Target, a bacterial cupin type-2 domain-containing protein: MKKCVDYFKEAEFLEEALNKVTHIKTEELGSDVYYFKSGQVLDFHRHKSDQIFFVLKGEGTFYLEDQDGNTEQYDVRPGFSMLAPKTVWHKLVNTGSDELIAVQVTYLPTDLEQKK

Starting binder, a nanobody (VHH): EVQLVESGGGLVQPGGSLRLSCAASGVTGTIILVGWFRQAPGKGREFVATHFSDDYIDRTNYADSVKGRFTISRDNAGNSVYLQMNSLRAEDTAVYYCLFVVHNSSSITGTYRYWGQGTQVTVSS

Predicted structure:
């Protein structure tokens, strides 16, 4: 388990899928970094725990959808932090022309559910 | 298998126009992004234009060097993308590549990026 990580030096982008990497995880805290090429998607899913995302590089669009189908969209760039509240569907997309790096932090367990 | 067929390149005088086309076949999944990139001799592949579309948003991006001169579009079925290039300049000379990004709805992380073989655009007197 790493206690310090440089997300830029360790960045790896993949053609087939966005690259999700777990560098830091404890029994109670999880953190993943996502490396998106243009057009790559972390599609709608939700967790039983709250998650906070941070944009480190690039531009993207962050989506929320509640259980009634109400949606929100936010254009995000470096310096943005985004809340994915527990049980709310969320999605992050590289809608820009360059590489997107976002990191998320959450408390465990997450109990991931994909939106059908 | 996914196949991309590019066409419409050629030789044109400065100030002229060309229309590039790229047709995709064999796509399974949702085409969420289409785009054009170009590569001049001795340079890396650079962004020209992209169009992102899903059920929620529709977003077009252009490189600063082509804004106002180039227009990206796609047909109603979404399997073809076009680049209308007007007021062409010598510095637009490059091989132009189309890009299709396809999302597989069976996975929250499954996206595939497909490139065409490229079409040459030469702007010369």
């Amino acid at each position: 388990m790493k206690k310090c990580v440089d997300y830029f030096k360790e960045a790896e982008f993949l053609e087939e899928a966005l690259n999700k990497v777990t560098h830091i995880k404890t029994e109670e805290l999880g953190s993943d970094v996502y490396y998106f090429k243009s057009g790559q998607v972390l599609d709608f899913h939700r967790h039983k725990s709250d998650q906070i995302f941070f944009v480190l590089k690039g531009e993207g669009t962050f989506y929320l959808e509640d259980q009634d189908g109400n949606t929100e969209q936010y254009d995000v760039r470096p310096g943005f932090s985004m809340l994915a509240p527990k049980t709310v569907w969320h999605k992050l997309v590289n809608t820009g022309s360059d590489e997107l790096i976002a990191v998320q932090v959450t408390y465990l367990p997450t109990d991931l559910e994909q939106k059908k | 298998e996914v196949q991309l067929v590019e066409s419409g390149g050629g030789l044109v005088q400065p100030g002229g126009s060309l229309r590039l086309s790229c047709a995709a076949s064999g796509v399974t999944g949702t085409i969420i992004l289409v785009g054009w990139f170009r590569q001049a001799p001795g340079k890396g592949r650079e962004f020209v234009a992209t169009h992102f579309s899903d059920d929620y948003i529709d977003r077009t991006n252009y490189a600063d060097s082509v804004k106002g001169r180039f227009t990206i579009s796609r047909d109603n079925a979404g399997n073809s993308v076009y680049l209308q290039m007007n007021s062409l300049r010598a510095e637009d000379t490059a091989v132009y590549y189309c890009l299709f990004v396809v999302h597989n709805s069976s996975s929250i992380t499954g996206t595939y990026r497909y490139w065409g073989q490229g079409t040459q655009v030469t702007v010369s007197s």

Residues are numbered sequentially along each chain, not by an antibody scheme. The site spans strands and loops of the target. The binder's CDR2 faces target residues Y63, E65, D75, K91 and V93, while its CDR3 runs along E15–L18 and K37–H45. All structures and changes in binding here are computed, and none has been confirmed by measurement.

## Step 1: R113H

What does R113H do to the starting design? It ranks worse and is dropped. In CDR3, R113 forms a salt bridge with target E15 and rests against K37 and Q40. Histidine keeps the hydrogen bond to the backbone of target S38 and adds a backbone bond with E15, but gives up the salt bridge and the Q40 contact. Those losses may outweigh the relief of removing a positive charge beside K37.

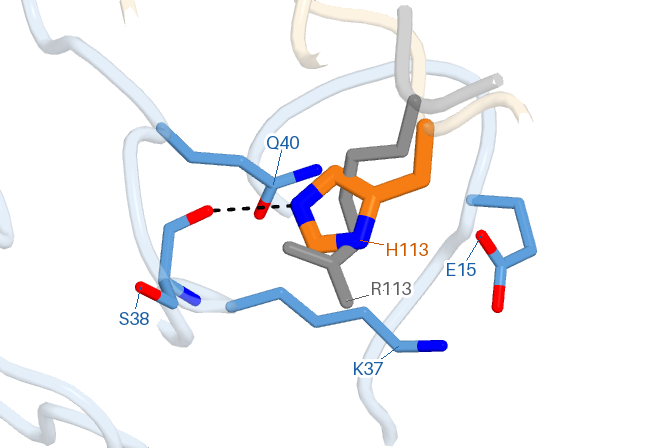
R113H beside target E15, K37, S38 and Q40, with the old side chain gray, the new one orange and target residues blue. Dashes in these pictures mark polar contacts in a single prediction; a bond that most other predictions lack is treated as absent in the text.

## Step 2: D54T+R113M

How does the starting design respond to D54T+R113M? The predicted effect is strongly negative, and the pair is discarded. Binder D54, in CDR2, hydrogen-bonds to target Y63 and pairs with K91, while R113 pairs with E15. Neutral threonine and methionine cannot form salt bridges, but the variant has no reliable modelled placement, and either substitution could be responsible.

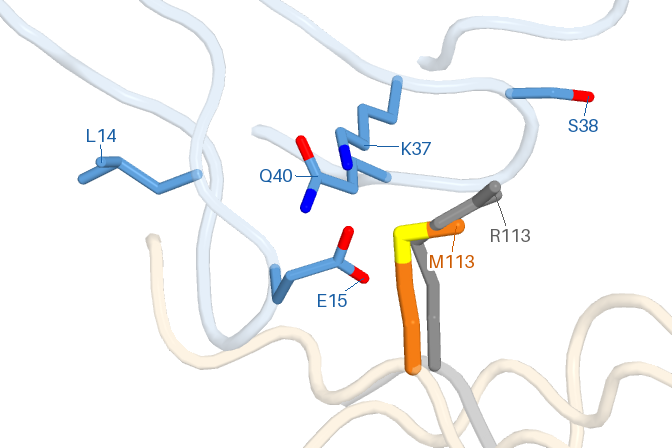
R113M with target L14, E15, K37, S38 and Q40.

## Step 3: Y56E+R59N+S107T

What follows from Y56E+R59N+S107T? The variant ranks far worse, so the starting design stays. In CDR2, Y56 lies against target F44 and Y63 and hydrogen-bonds to E65, while R59 pairs with D75. CDR3's S107 only grazes target Q114. The new binding geometry is uncertain, but glutamate could repel E65, and asparagine lacks the charge to pair with D75.

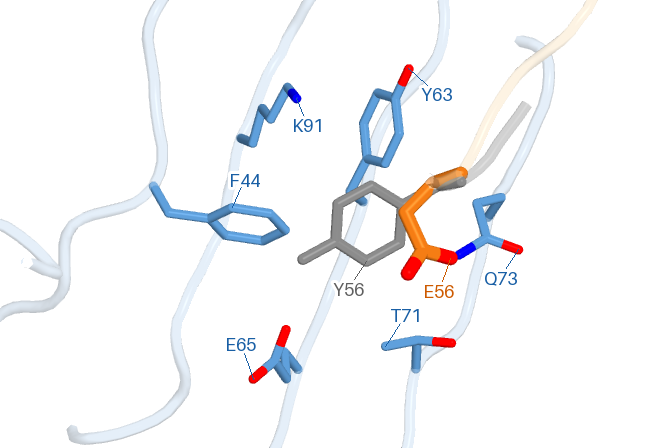
Y56E laid onto the earlier design's pose, near target F44, Y63, E65 and K91.

## Step 4: Y112F

Does Y112F change anything? It ranks about the same and is not kept. Both rings rest against target E16, suggesting that the hydroxyl at this CDR3 position contributes little. A backbone hydrogen bond between binder T109 and target L18 also disappears, with no evident cost.

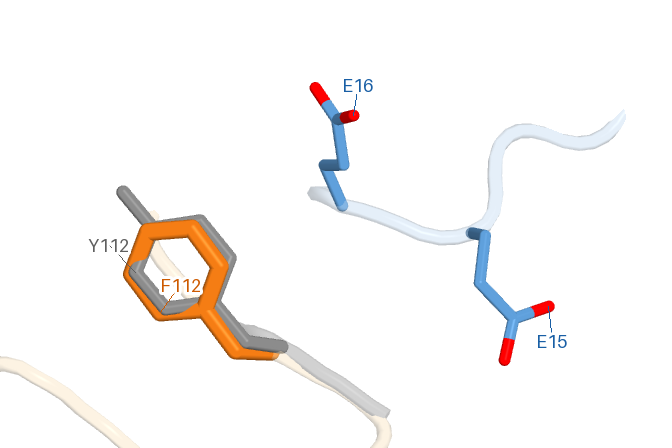
Y112F beside target E15 and E16.

## Step 5: Y56R

What about Y56R? It is predicted to boost binding and becomes the best design so far. Arginine gives up tyrosine's contact with target F44 but stays against Y63, reaches T71 and hydrogen-bonds to Q73. The hydrogen bond with E65 becomes a salt bridge, a plausible source of the gain. The improvement comes even though binder T109 and T111 lose backbone bonds to target L18 and A17, and Y112 leaves E16.

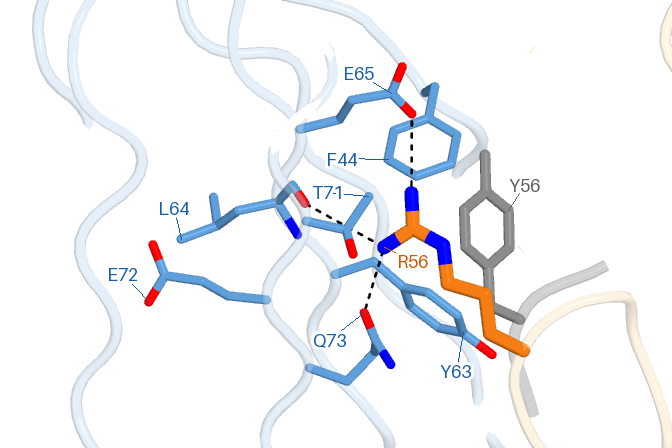
Y56R among target F44, Y63, E65, T71 and Q73.

## Step 6: R113W

With R56 in place, how does R113W fare? It ranks far worse and is rejected. Tryptophan cannot replace arginine's salt bridge with target E15, and its bulky ring may be hard to seat near K37 and Q40. The complex is too uncertain to show which, if either, matters.

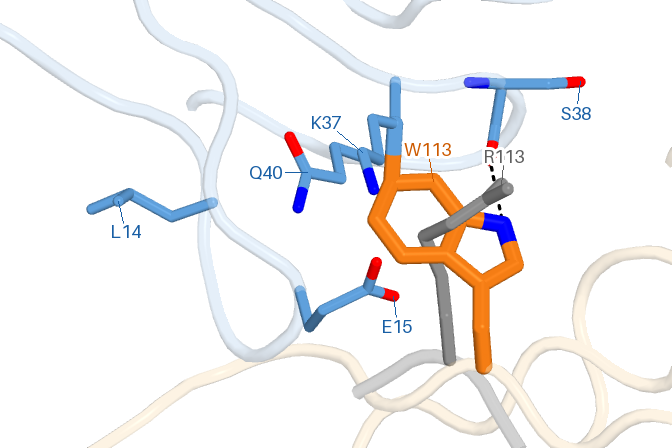
R113W near target L14, E15, K37, S38 and Q40.

## Step 7: L33I+V101I+T109S

What is the effect of L33I+V101I+T109S? The combination is predicted to diminish binding sharply and is left behind. L33 in CDR1 and V101 in CDR3 both sit against target G39, and T109 touches L18. Glycine lets side chains approach the backbone closely, so a shifted branch or an added carbon might fit poorly, while serine offers L18 less surface. With no dependable structure for the variant, these remain guesses.

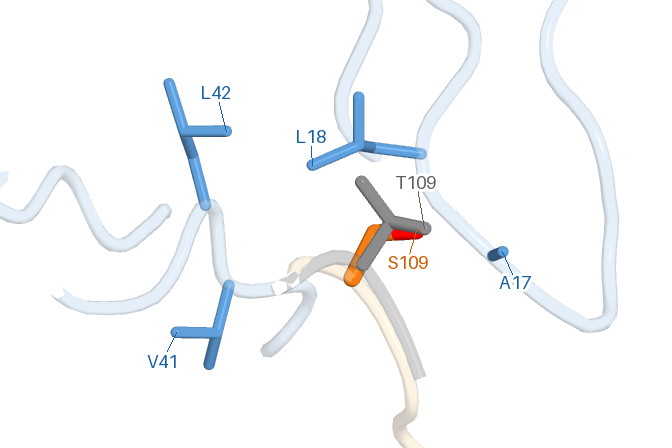
T109S near target A17, L18, V41 and L42.

## Step 8: I57T+R59K

Where does I57T+R59K leave the design? It ranks about level with the best design so far, which is retained. Threonine trades isoleucine's contacts with target T61 and T95 for hydrogen bonds to Y63 and Q73. Lysine preserves arginine's salt bridge with D75 and its hydrogen bonds to T61 and T95. Nearby, binder D54 and R56 lose close contact with Y63 and Q73, respectively, so gains and losses may cancel.

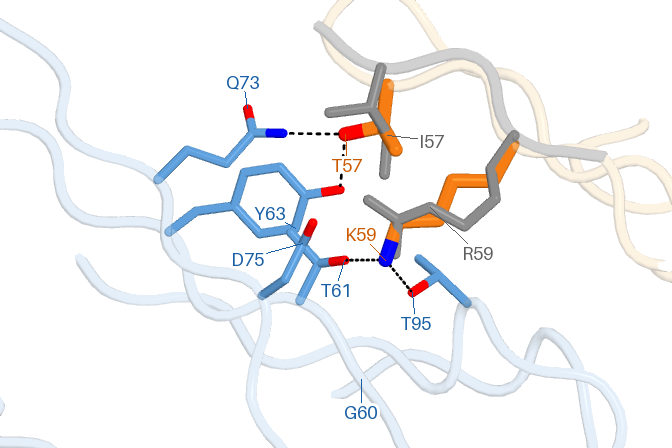
R59K and I57T with target T61, Y63, Q73, D75 and T95.

## Step 9: I32T+F52Y

How does I32T+F52Y compare? It ranks far better and is carried forward alongside R56. In CDR1, I32 only brushes target G39 and V41, whereas threonine hydrogen-bonds to the G39 backbone and settles against V41. In CDR2, tyrosine keeps phenylalanine's contacts with V93 and T95 and adds a hydrogen bond to Y63.

Each substitution supplies a hydroxyl that finds a partner, though their shares of the gain cannot be separated. CDR3 also regains its backbone bonds to target A17 and L18, and binder I108 reaches target L112.

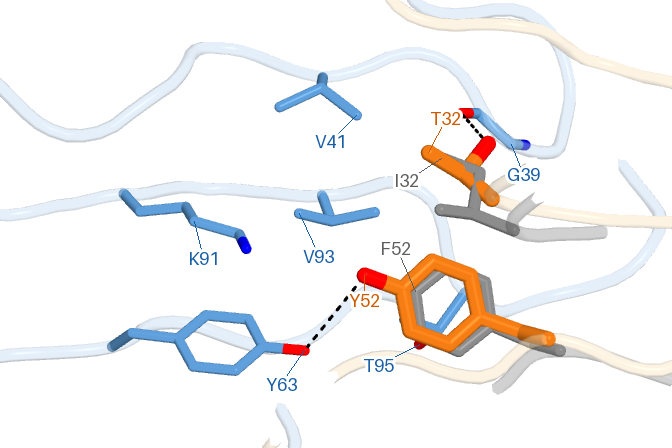
F52Y and I32T with target G39, V41, Y63, V93 and T95.

## Step 10: D54F+R59Q+H103I

What happens with D54F+R59Q+H103I? Predicted binding falls steeply, and none of the substitutions is kept. Binder D54 and R59 form salt bridges with target K91 and D75, and CDR3's H103 lies against V41 and hydrogen-bonds to D43. The replacements cannot reproduce those salt bridges or that hydrogen bond. This probably explains the fall, although the variant cannot be placed reliably and no single substitution can be blamed.

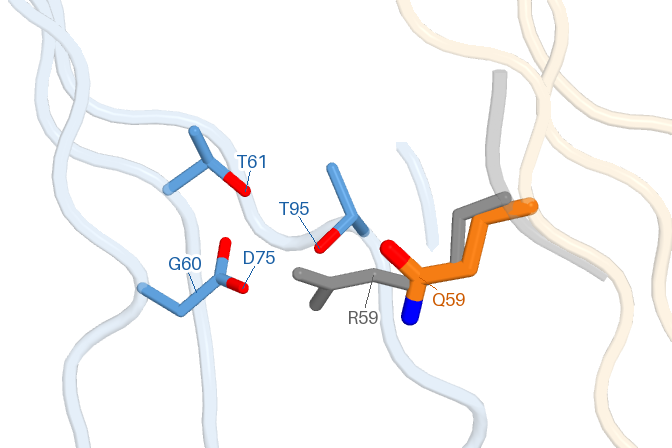
R59Q near target G60, T61, D75 and T95.

## Step 11: R113W

What does R113W do now that T32 and Y52 are present? Its predicted effect is about neutral, so R113 stays for now. Tryptophan lies against target E15, K37 and S38 and keeps the hydrogen bonds to the backbones of E15 and S38. The E15 salt bridge and Q40 contact go, as does the like charge beside K37, while framework N61 gains contact with target S97.

The contrast with step 6 suggests that an interface better anchored elsewhere can tolerate this exchange.

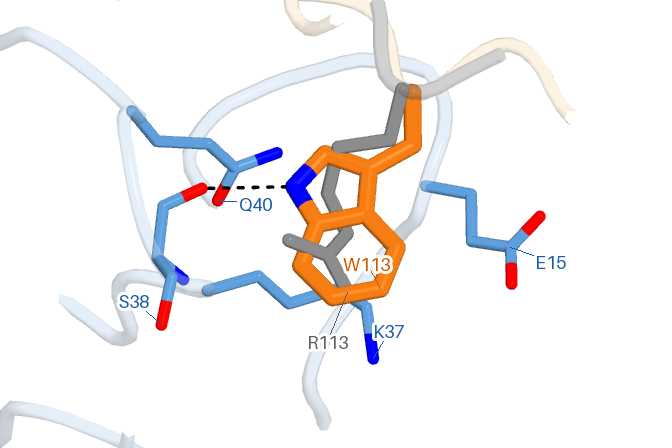
R113W with target E15, K37, S38 and Q40.

## Step 12: D58S+I108L+R113W

And what of D58S+I108L+R113W? The predicted effect is positive, making this the best design so far. Neither aspartate nor serine at CDR2 position 58 has a lasting contact with the target. In CDR3, L108 keeps isoleucine's contacts with target L42, D43, H45 and Q114 and its backbone bond with D43, but loses L112. W113 sits as in step 11, binder I57 gains contact with Q73, and N61 again meets S97.

Since R113W alone is neutral on this background, the gain probably involves D58S, I108L or both. The contacts do not clearly explain it.

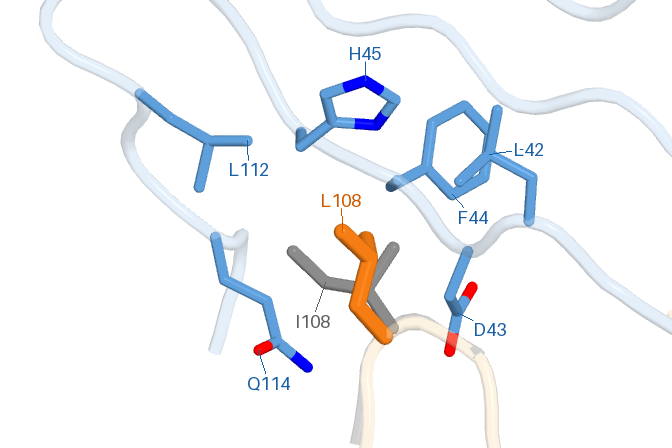
I108L among target L42, D43, H45, L112 and Q114.

## Step 13: D54N

How much does D54N matter? It ranks far worse and is not adopted. Asparagine is close to aspartate in size and could still hydrogen-bond to target Y63, but it has no negative charge to offer K91. Although the variant's placement is unresolved, this isolated substitution suggests that the salt bridge is important. That fits the poor outcomes of the combinations containing D54T and D54F.

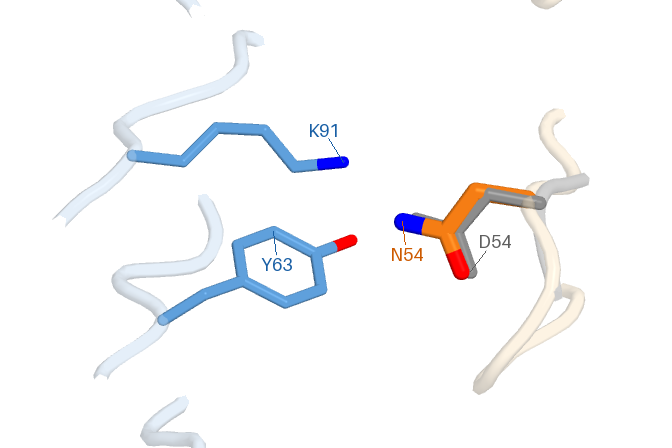
D54N laid onto the earlier design's pose, beside target Y63 and K91.

## Step 14: Y52L+V101M+L108V

What comes of Y52L+V101M+L108V? It is predicted to weaken binding greatly, and the design from step 12 stands. Leucine at 52 lacks the ring that covers target V93 and T95 and the hydroxyl that bonds to Y63. Methionine at 101 may crowd G39, and valine at 108 may be too short to span L42, H45 and Q114. No trustworthy complex emerges to distinguish these possibilities.

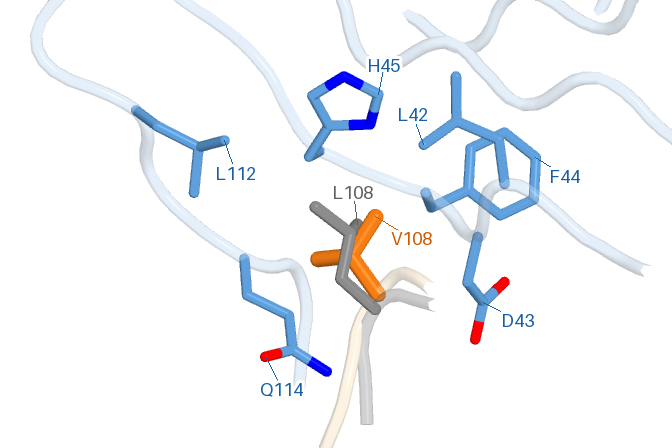
L108V near target L42, D43, H45 and Q114.

## Step 15: Y52E+G110F+Y112H

How does the design take Y52E+G110F+Y112H? The variant ranks much worse and is set aside. Glutamate replaces the ring at 52 with a charge, probably a poor match for nonpolar target V93. In CDR3, G110 only skims target E16 and A17, but phenylalanine could distort the loop, and histidine changes the ring that rests on E16. The binding geometry is again uncertain, so the cause cannot be assigned.

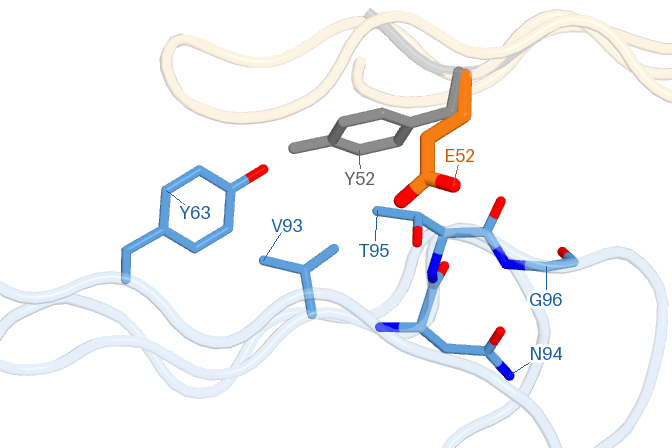
Y52E laid onto the earlier design's pose, near target Y63, V93 and T95.

## What the predictions favor

The best design overall comes from step 12 and carries I32T+F52Y+Y56R+D58S+I108L+R113W. It ranks far better than the start, and its interface is predicted with confidence.

Its sequence: EVQLVESGGGLVQPGGSLRLSCAASGVTGTITLVGWFRQAPGKGREFVATHYSDDRISRTNYADSVKGRFTISRDNAGNSVYLQMNSLRAEDTAVYYCLFVVHNSSSLTGTYWYWGQGTQVTVSS

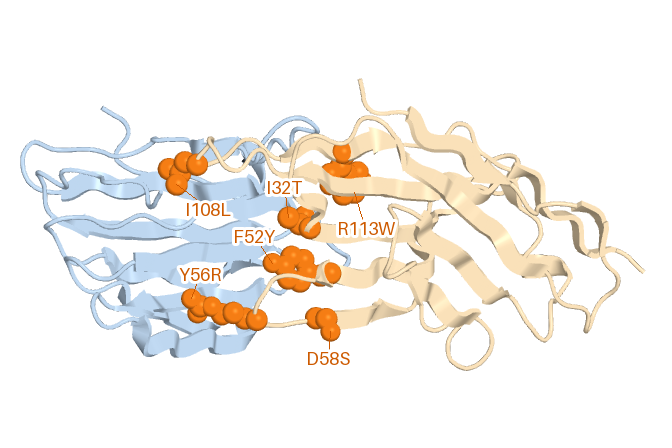
The whole final complex, with the target pale blue, the binder pale orange and the side chains that differ from the start as orange spheres.

In CDR2, the predictions favor matching the target's charges: aspartate at 54 for K91, arginine at 56 for E65, and arginine or perhaps lysine at 59 for D75. Single substitutions support the first two choices, while position 59 is tested only in combinations. Tyrosine at 52, covering V93 and T95 and bonding to Y63, is favored together with CDR1 threonine at 32, which bonds to the G39 backbone.

In CDR3, the preferred design has histidine at 103 facing target D43, leucine at 108 against L42 and H45, and backbone hydrogen bonds along E15–L18. Position 112 accepts tyrosine or phenylalanine. Position 113 suits arginine, and tolerates tryptophan once T32 and Y52 are present.

The predictions argue most clearly against removing the negative charge at 54. On the weaker evidence of combined substitutions, they also disfavor an acid at 56, a neutral residue at 59, losing the ring at 52, and reshaping L33 and V101 where they meet target G39.